Client: The target is a cupin type-2 domain-containing protein from Eubacteriales: MLNRAKEQKTDIIEHLRGGEGTVIRKTLLAPGDSFGKFKMCAVLTLEPGCTIGEHAHMPDAEFCWLLEGELVIADGGAEHTVYPGDAWICGGGDSHYTKNCSDKNAVFLAIVTE

The starting antibody Fv, with heavy (HC) and light (LC) chains each numbered sequentially, is: VH: QVQLVQSGAEVKKPGASVKVSCKASGYNFATSVISWVRQAPGQGLEWMGVIYGSSTPTYAQKLQGRVTMTTDTSTSTAYMELRSLRSDDTAVYYCARQNRGAMDVWGQGTTVTVSS VL: DIQMTQSPSSLSASVGDRVTITCRASEDVEKDLSWYQQKPGKAPKLLIYAASYLQTGVPSRFSGSGSGTDFTLTISSLQPEDFATYYCQQSYSRKTFGQGTKLEIK

Modelled complex:
Amino acid sequence: MLNRAKEQKTDIIEHLRGGEGTVIRKTLLAPGDSFGKFKMCAVLTLEPGCTIGEHAHMPDAEFCWLLEGELVIADGGAEHTVYPGDAWICGGGDSHYTKNCSDKNAVFLAIVTE
Amino acid sequence: QVQLVQSGAEVKKPGASVKVSCKASGYNFATSVISWVRQAPGQGLEWMGVIYGSSTPTYAQKLQGRVTMTTDTSTSTAYMELRSLRSDDTAVYYCARQNRGAMDVWGQGTTVTVSS
Amino acid sequence: DIQMTQSPSSLSASVGDRVTITCRASEDVEKDLSWYQQKPGKAPKLLIYAASYLQTGVPSRFSGSGSGTDFTLTISSLQPEDFATYYCQQSYSRKTFGQGTKLEIK
């Protein structure tokens, strides 16, 4: 199955997970298009000052891979700045949050699977 | 043992400000997520906002512009300041640690009374 | 903001009864729903997170179910200590509490 870039749905989500500002979500594969393997497969954009609020992954996991900009993530009891090419994952009953504390858009791939 | 201990009761006049403290102990505060909730006498719970780590609060729409939430990581303390107080701001104010999207540990509450 | 409506607003029940409280969201909140118990003069206590997960130390007679817009808290056999006010809260977009359900002894 091929999803062309211009056919991909874009959603604007306000205050996602209790966060600040908006998340621009471009869905790469709808859940039905992944044979039930992905709950979400999308590219997310956080503009400067936007966040995704704290939330858990149970029983699922979320894989993330940064494409552009920079983000601050919570992992292992600390905040980390991540840069393009960095990857992170949250699952196993853990929770996380994500912040764009920079003056540039941050763009990352996100895949949620069970 | 995880605890949140809040500052004592306050009596204020309309137009004043109040700043409530919430000191955390028994866990790693560095990535702590603290929500603030208030409850007017005889009323339900009202979420006021949340702060992630040392920055980046998100406030309830109703309170936008009147509330400031901060943290001090060196003292493991969260703060909530509410300005331009009105009589309908009379309530018990709670801080709570957020974990897994929910408020799993609560402070004891701080009564704020706004009266002439 | 997403509105949360609880039903009923109050109910009377006897020790040993099965009680069901519902919570409806005005928009899809996935499973970002928690339930709290509050007794007079006390801080709320978390019962259920992520719609259906029991918080550590909460008795197994409490259970939660639902996703999307419709959620249920069930107490399978009421105990004397369960008479309280119950709140749901969504955490999908900002956070919003329901108006509460007061559970009284019959």

Consultant: All structures here are predicted, and every binding outcome is computed from them rather than measured.

Client: Round one changes LC tyrosine 53 to arginine and LC tyrosine 92 to lysine. What happens?

Consultant: Computed binding goes down sharply. Tyr53 in CDR-L2 rested against target Met58, and Tyr92 in CDR-L3 against target Leu16 and Arg17. The variant has no reliable placement, but losing both rings and adding positive charge near Arg17 are plausible causes.

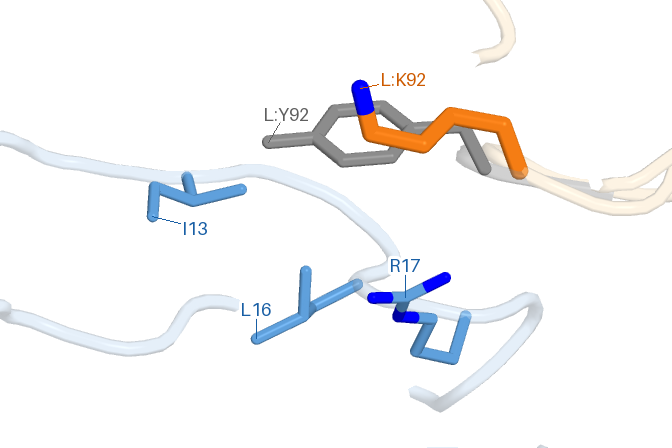
LC tyrosine 92 to lysine beside target Ile13, Leu16 and Arg17, with the old side chain gray, the new one orange and target residues blue. Only one of the repeated predictions is pictured each time, with dashes for its possible hydrogen bonds; the text counts only contacts that most of the models share.

Client: What about HC valine 33 to threonine with HC glycine 101 to asparagine?

Consultant: That is a much poorer predicted binder, with an uncertain pose. Val33 in CDR-H1 touched target Glu54 and Tyr97, while the backbone of Gly101 in CDR-H3 hydrogen-bonded to Glu54. Added polarity at 33 or bulk at 101 may disturb that fit.

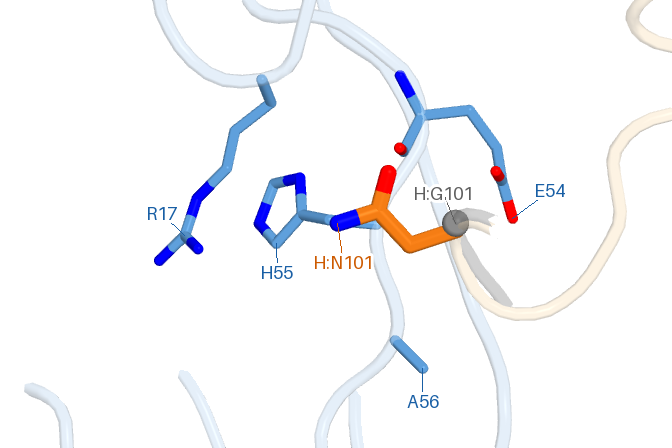
HC glycine 101 to asparagine, overlaid on the earlier pose, near target Arg17, Glu54, His55 and Ala56.

Client: And HC tyrosine 52 to arginine with HC threonine 58 to asparagine, both in CDR-H2?

Consultant: The pair is expected to hurt badly, and the model cannot settle on a complex. Tyr52 lay against target Gly53, Glu54 and Tyr97, while Thr58 hydrogen-bonded to target Gly19 and Glu20. Longer side chains may not reproduce those close fits.

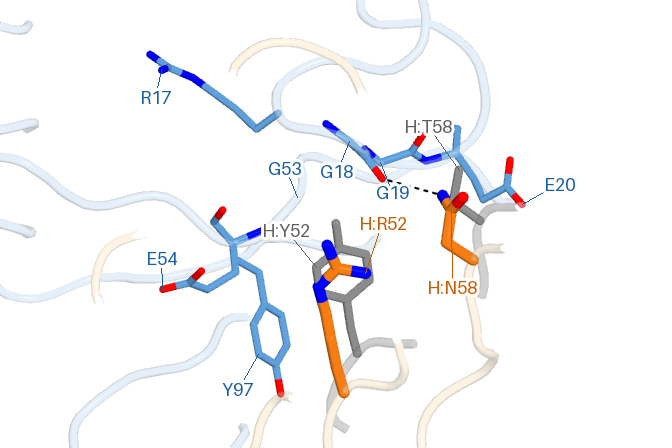
HC tyrosine 52 to arginine and threonine 58 to asparagine, with target Arg17 to Glu20, Gly53, Glu54 and Tyr97.

Client: How do HC threonine 31 to valine and HC tyrosine 52 to histidine fare?

Consultant: Computed binding goes up, making this the incumbent. Val31 in CDR-H1 keeps threonine's contacts with target Ala74, Gly77, Ala78, Glu79 and Tyr97, a partly nonpolar patch that may prefer methyl to hydroxyl. His52 keeps tyrosine's packing but trades a hydrogen bond to the target Gly18 backbone for one to the Glu54 backbone, and its own backbone bonds to target Lys99. Either edit could supply the gain.

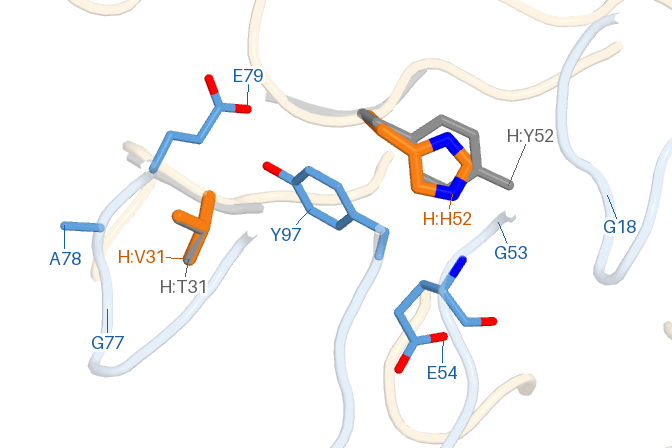
HC tyrosine 52 to histidine and threonine 31 to valine, with target Gly18, Gly53, Glu54, Gly77 to Glu79 and Tyr97.

Client: Keeping those, what of HC serine 55 to tyrosine and HC glutamine 98 to isoleucine?

Consultant: It is predicted to bind far worse, with no dependable pose. Ser55 in CDR-H2 hydrogen-bonded to target Lys99, and Gln98 in CDR-H3 to target Glu54. Isoleucine's side chain cannot make such bonds, and tyrosine probably puts its hydroxyl too far out.

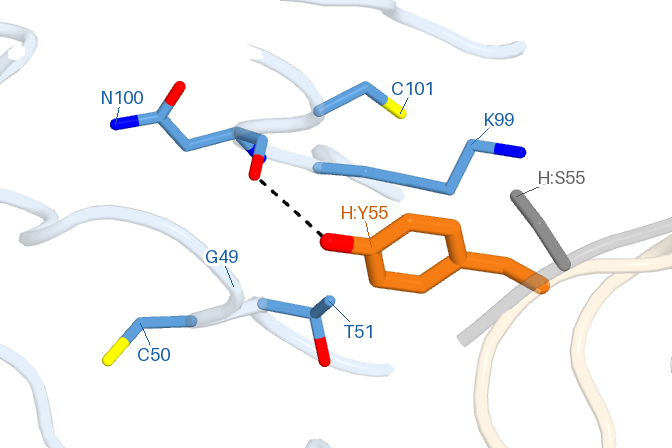
HC serine 55 to tyrosine near target Gly49 to Thr51 and Lys99 to Cys101.

Client: What follows from HC proline 57 to tyrosine and LC serine 93 to asparagine?

Consultant: Computed binding holds about level, so the incumbent stays. Either residue at HC 57 only grazes target Glu20. In CDR-L3, Asn93 exchanges serine's hydrogen bond to the target Glu14 backbone for contact with His15, suggesting that bond is dispensable.

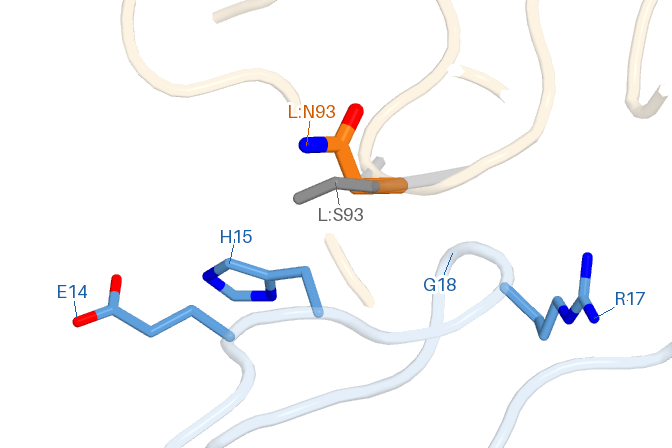
LC serine 93 to asparagine beside target Glu14, His15, Arg17 and Gly18.

Client: And LC aspartate 32 to tyrosine with LC serine 93 to alanine?

Consultant: Computed binding drops steeply, and the pose becomes unreliable. Asp32 in CDR-L1 formed a salt bridge with target Arg17, which tyrosine cannot do. Alanine also removes the Ser93 hydroxyl, but since asparagine was tolerated there, I suspect the lost charge more.

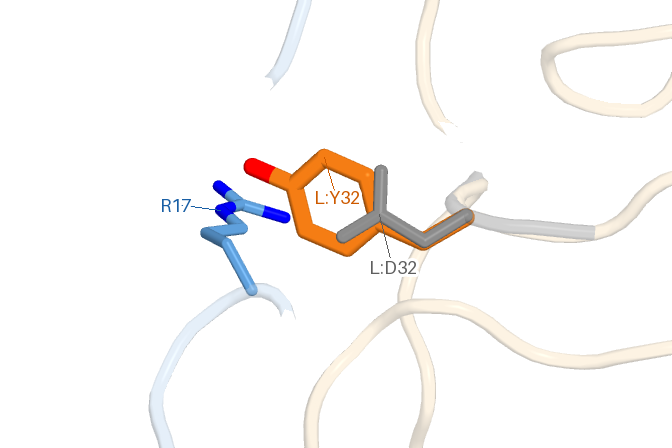
LC aspartate 32 to tyrosine, overlaid on the earlier pose, beside target Arg17.

Client: What about HC asparagine 28 to valine and LC tyrosine 53 to phenylalanine?

Consultant: This is a poorer predicted binder. Asn28 in CDR-H1 hydrogen-bonded to the target Gly77 backbone, which valine merely brushes. Phe53 still meets target Met58, so the HC edit looks likelier to be responsible. HC His52 also loses its bond to target Lys99.

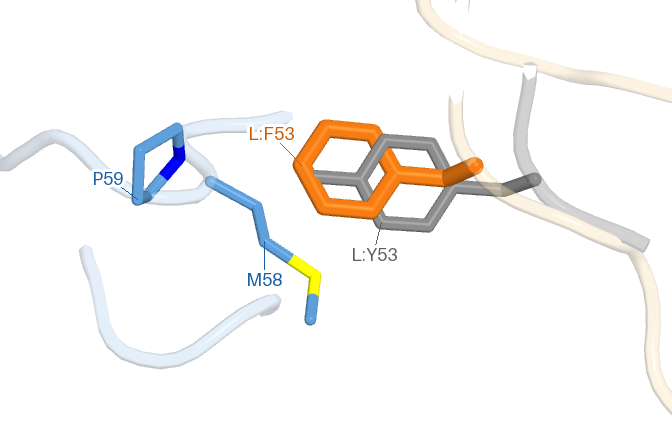
LC tyrosine 53 to phenylalanine beside target Met58 and Pro59.

Client: Suppose we change HC arginine 100 to lysine and LC tyrosine 53 to glycine?

Consultant: That is expected to hurt. Lys100 in CDR-H3 preserves the backbone bond to target Glu54 and the contact with Ala56, but Gly53 has no side chain to cover target Met58. HC His52 and Ser55 also lose their hydrogen bonds to target Lys99, so the cost may be spread out.

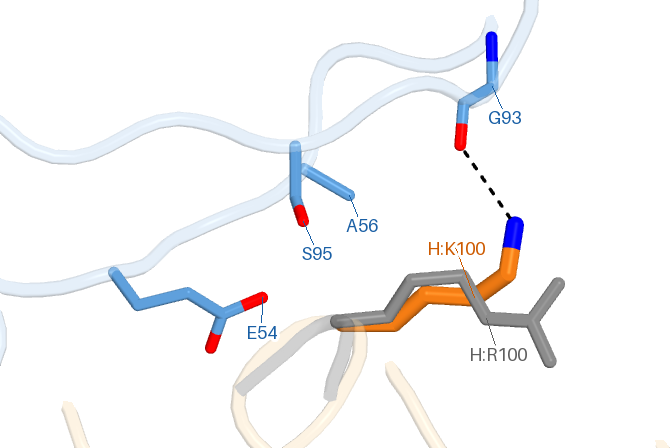
HC arginine 100 to lysine with target Glu54, Ala56, Gly93 and Ser95.

Client: How about HC glycine 101 to lysine with LC arginine 94 to aspartate?

Consultant: The design is predicted to bind much worse and cannot be placed with confidence. Gly101 approached target Glu54 through its backbone, so lysine may crowd the site despite its complementary charge. Arg94 in CDR-L3 lay against target His15 and hydrogen-bonded to it, a reach that short aspartate may lack.

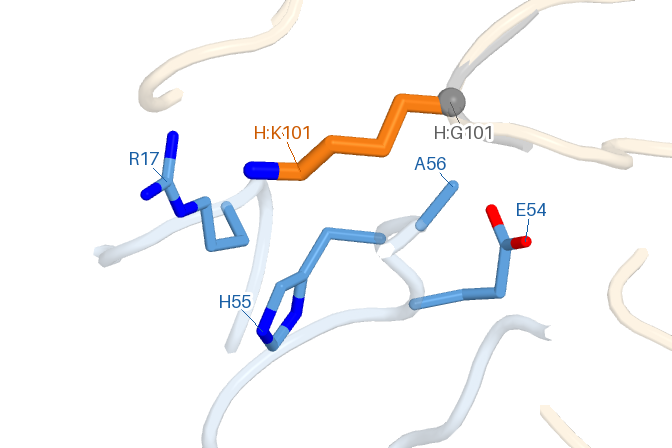
HC glycine 101 to lysine, overlaid on the earlier pose, near target Arg17, Glu54, His55 and Ala56.

Client: And HC tyrosine 59 to phenylalanine with HC asparagine 99 to valine?

Consultant: Computed binding goes down, and direct contacts hardly explain why. Position 59 has no lasting target contact, and 99 in CDR-H3 only skims target Glu54 before and after. The effect may be indirect, as HC Val31 loses touch with target Glu79, and HC Thr56 with target Glu20 and Thr51.

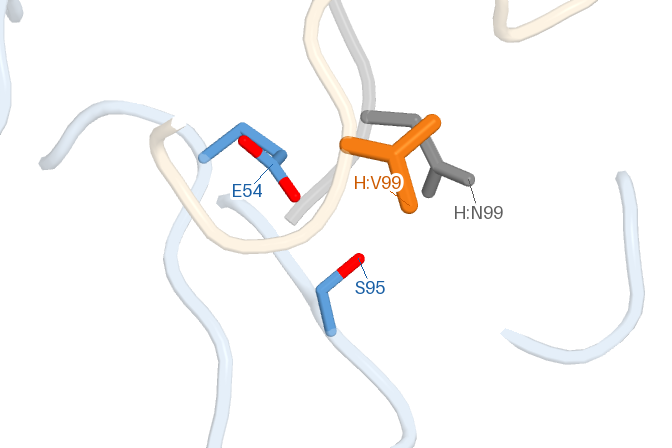
HC asparagine 99 to valine near target Glu54 and Ser95.

Client: What does HC histidine 52 to tyrosine do alongside HC asparagine 99 to leucine?

Consultant: It gives a poorer predicted binder. Tyr52 regains its bond to the target Gly18 backbone but gives up histidine's bonds to target Glu54 and Lys99. Leu99 stays peripheral, like asparagine. This is consistent with a preference for histidine, though the edit at 99 could also be responsible.

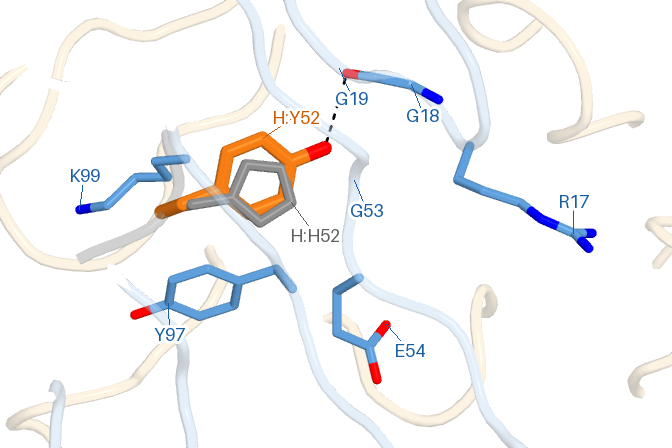
HC histidine 52 to tyrosine with target Arg17 to Gly19, Gly53, Glu54, Tyr97 and Lys99.

Client: What of LC aspartate 32 to asparagine and LC serine 93 to tyrosine?

Consultant: Computed binding falls a long way, and the antibody sits differently. Asn32 loses the salt bridge to target Arg17 and only brushes target Ala56 and Met58, while Tyr93 leaves target Glu14 to lie against Arg17 and Gly18. Asparagine is about aspartate's size, which points to charge mattering, although the bulky tyrosine could also force the shift.

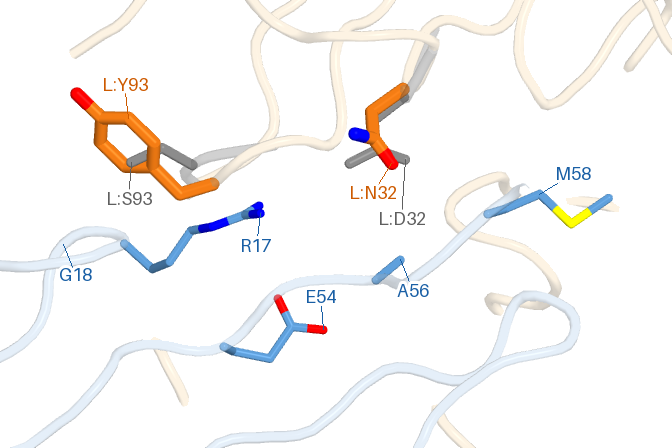
LC serine 93 to tyrosine and aspartate 32 to asparagine, with the old binder overlaid on the new pose, near target Arg17, Gly18, Glu54, Ala56 and Met58.

Client: And HC histidine 52 to tryptophan with HC asparagine 99 to valine?

Consultant: These are expected to hurt greatly, and no trustworthy pose emerges. Val99 appeared earlier with a milder loss, so suspicion falls on tryptophan. It may be too wide for the spot histidine fills against target Gly53, Glu54 and Tyr97.

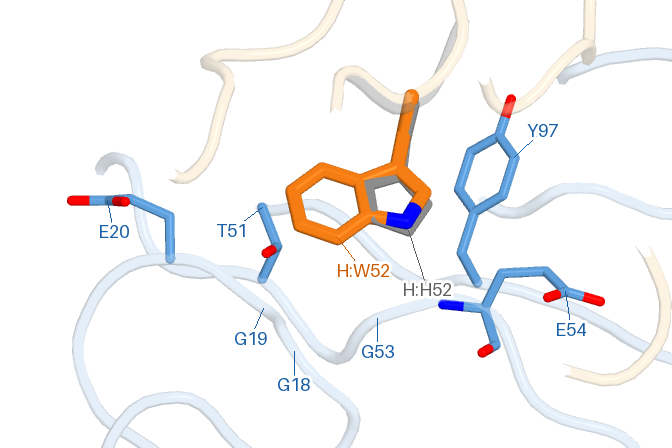
HC histidine 52 to tryptophan with target Gly18 to Glu20, Thr51, Gly53, Glu54 and Tyr97.

Client: How does HC glycine 53 to aspartate fare with LC serine 93 to valine?

Consultant: It is a far poorer predicted binder. Where glycine in CDR-H2 lightly touched target Glu79 and Tyr97, Asp53 puts a negative charge next to Glu79, probably repelling it. Val93 loses the hydrogen bond to target Glu14 and makes only glancing contacts nearby.

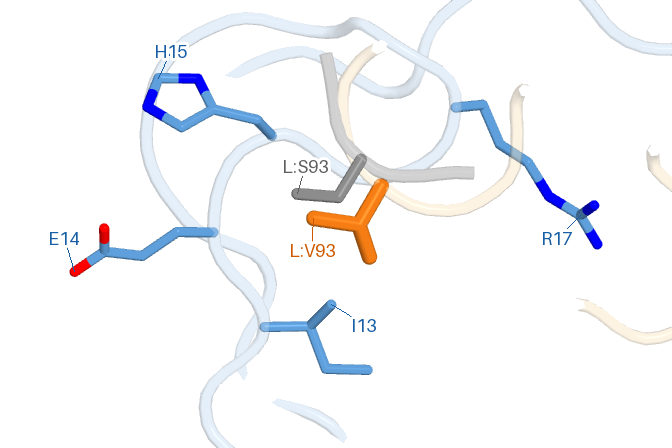
LC serine 93 to valine beside target Ile13, Glu14, His15 and Arg17.

Client: What about HC serine 55 to tryptophan and HC arginine 100 to valine?

Consultant: Computed binding goes down heavily, leaving the pose uncertain. A large ring again replaces the small hydroxyl that bonded to target Lys99. Branched valine may also bend CDR-H3 away from target Glu54 and Ala56, which both arginine and lysine reached.

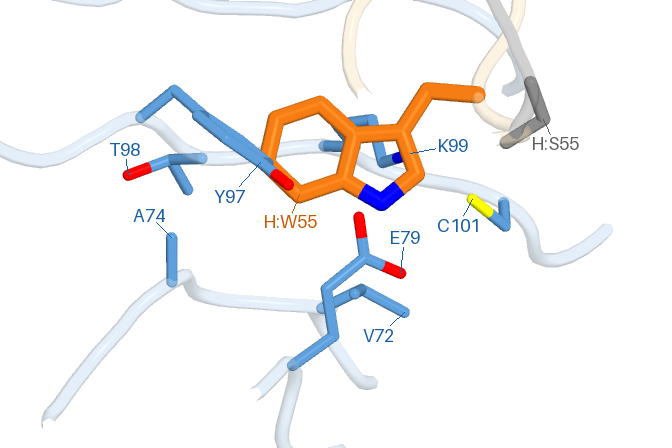
HC serine 55 to tryptophan, overlaid on the earlier pose, near target Val72, Ala74, Glu79, Tyr97 to Lys99 and Cys101.

Client: And HC threonine 56 to serine with LC serine 93 to glycine?

Consultant: That is predicted to bind far better and becomes the incumbent. Thr56 in CDR-H2 pressed against target Glu20 and Thr51, whereas serine only skims Thr51, Lys99 and Cys101. Gly93 replaces the bond to target Glu14 with a backbone-to-backbone bond to Gly18, while LC Arg94 still touches target His15 but no longer hydrogen-bonds to it. Glycine's flexibility may let CDR-L3 fit the target loop more closely, but neither edit is tested alone.

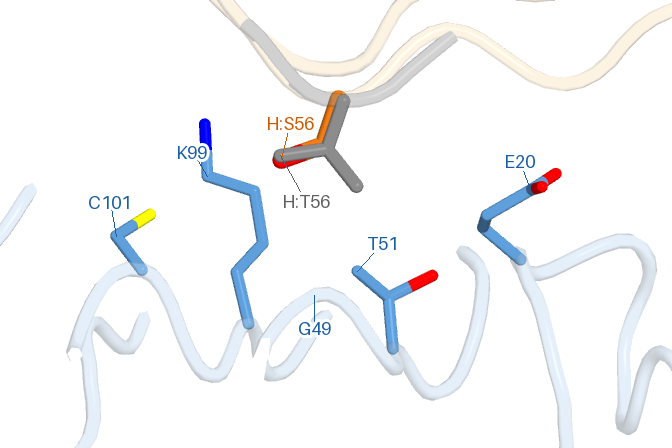
HC threonine 56 to serine with target Glu20, Gly49, Thr51, Lys99 and Cys101.

Client: Which design is best overall?

Consultant: That one, a much better predicted binder than the start, with a confidently modelled interface. It carries HC Val31, His52 and Ser56 and LC Gly93: VH: QVQLVQSGAEVKKPGASVKVSCKASGYNFAVSVISWVRQAPGQGLEWMGVIHGSSSPTYAQKLQGRVTMTTDTSTSTAYMELRSLRSDDTAVYYCARQNRGAMDVWGQGTTVTVSS VL: DIQMTQSPSSLSASVGDRVTITCRASEDVEKDLSWYQQKPGKAPKLLIYAASYLQTGVPSRFSGSGSGTDFTLTISSLQPEDFATYYCQQSYGRKTFGQGTKLEIK

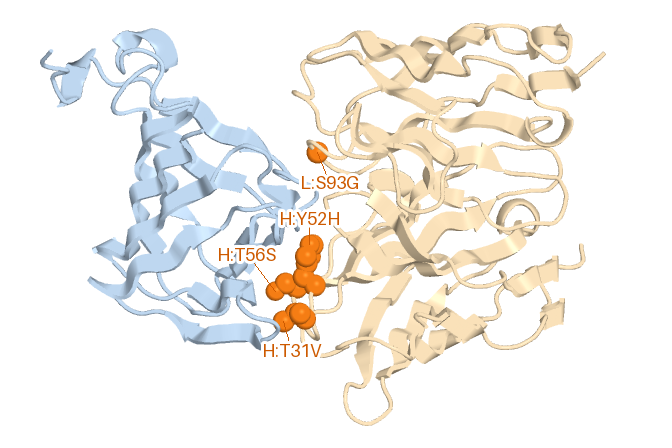
The final complex, with the target pale blue, the binder pale orange and side chains that differ from the start as orange spheres.

Client: So what does this target want from a binder?

Consultant: The edits all come in pairs, so single-position preferences are inferences. Around target Arg17, the predictions favor acidic LC Glu30 and Asp32 for salt bridges, the ring of LC Tyr92 and a flexible LC Gly93. Around target Glu54, they favor hydrogen bonds from HC Gln98 and the backbones of HC Arg100 and Gly101, with compact HC Val33 and His52 also meeting target Tyr97.

Further out, they favor small hydroxyl side chains at HC 55, 56 and 58, facing target Lys99, Thr51 and Glu20 respectively. HC Val31 and Asn28 serve the patch around target Gly77, and LC Tyr49 and Tyr53 cover target Met58.

The predictions argue against losing the charge at LC 32, placing an acid at HC 53 beside target Glu79, or adding bulk at HC 52, 55 or 101. Even HC Asn99, which hardly meets the target, looks safer left polar.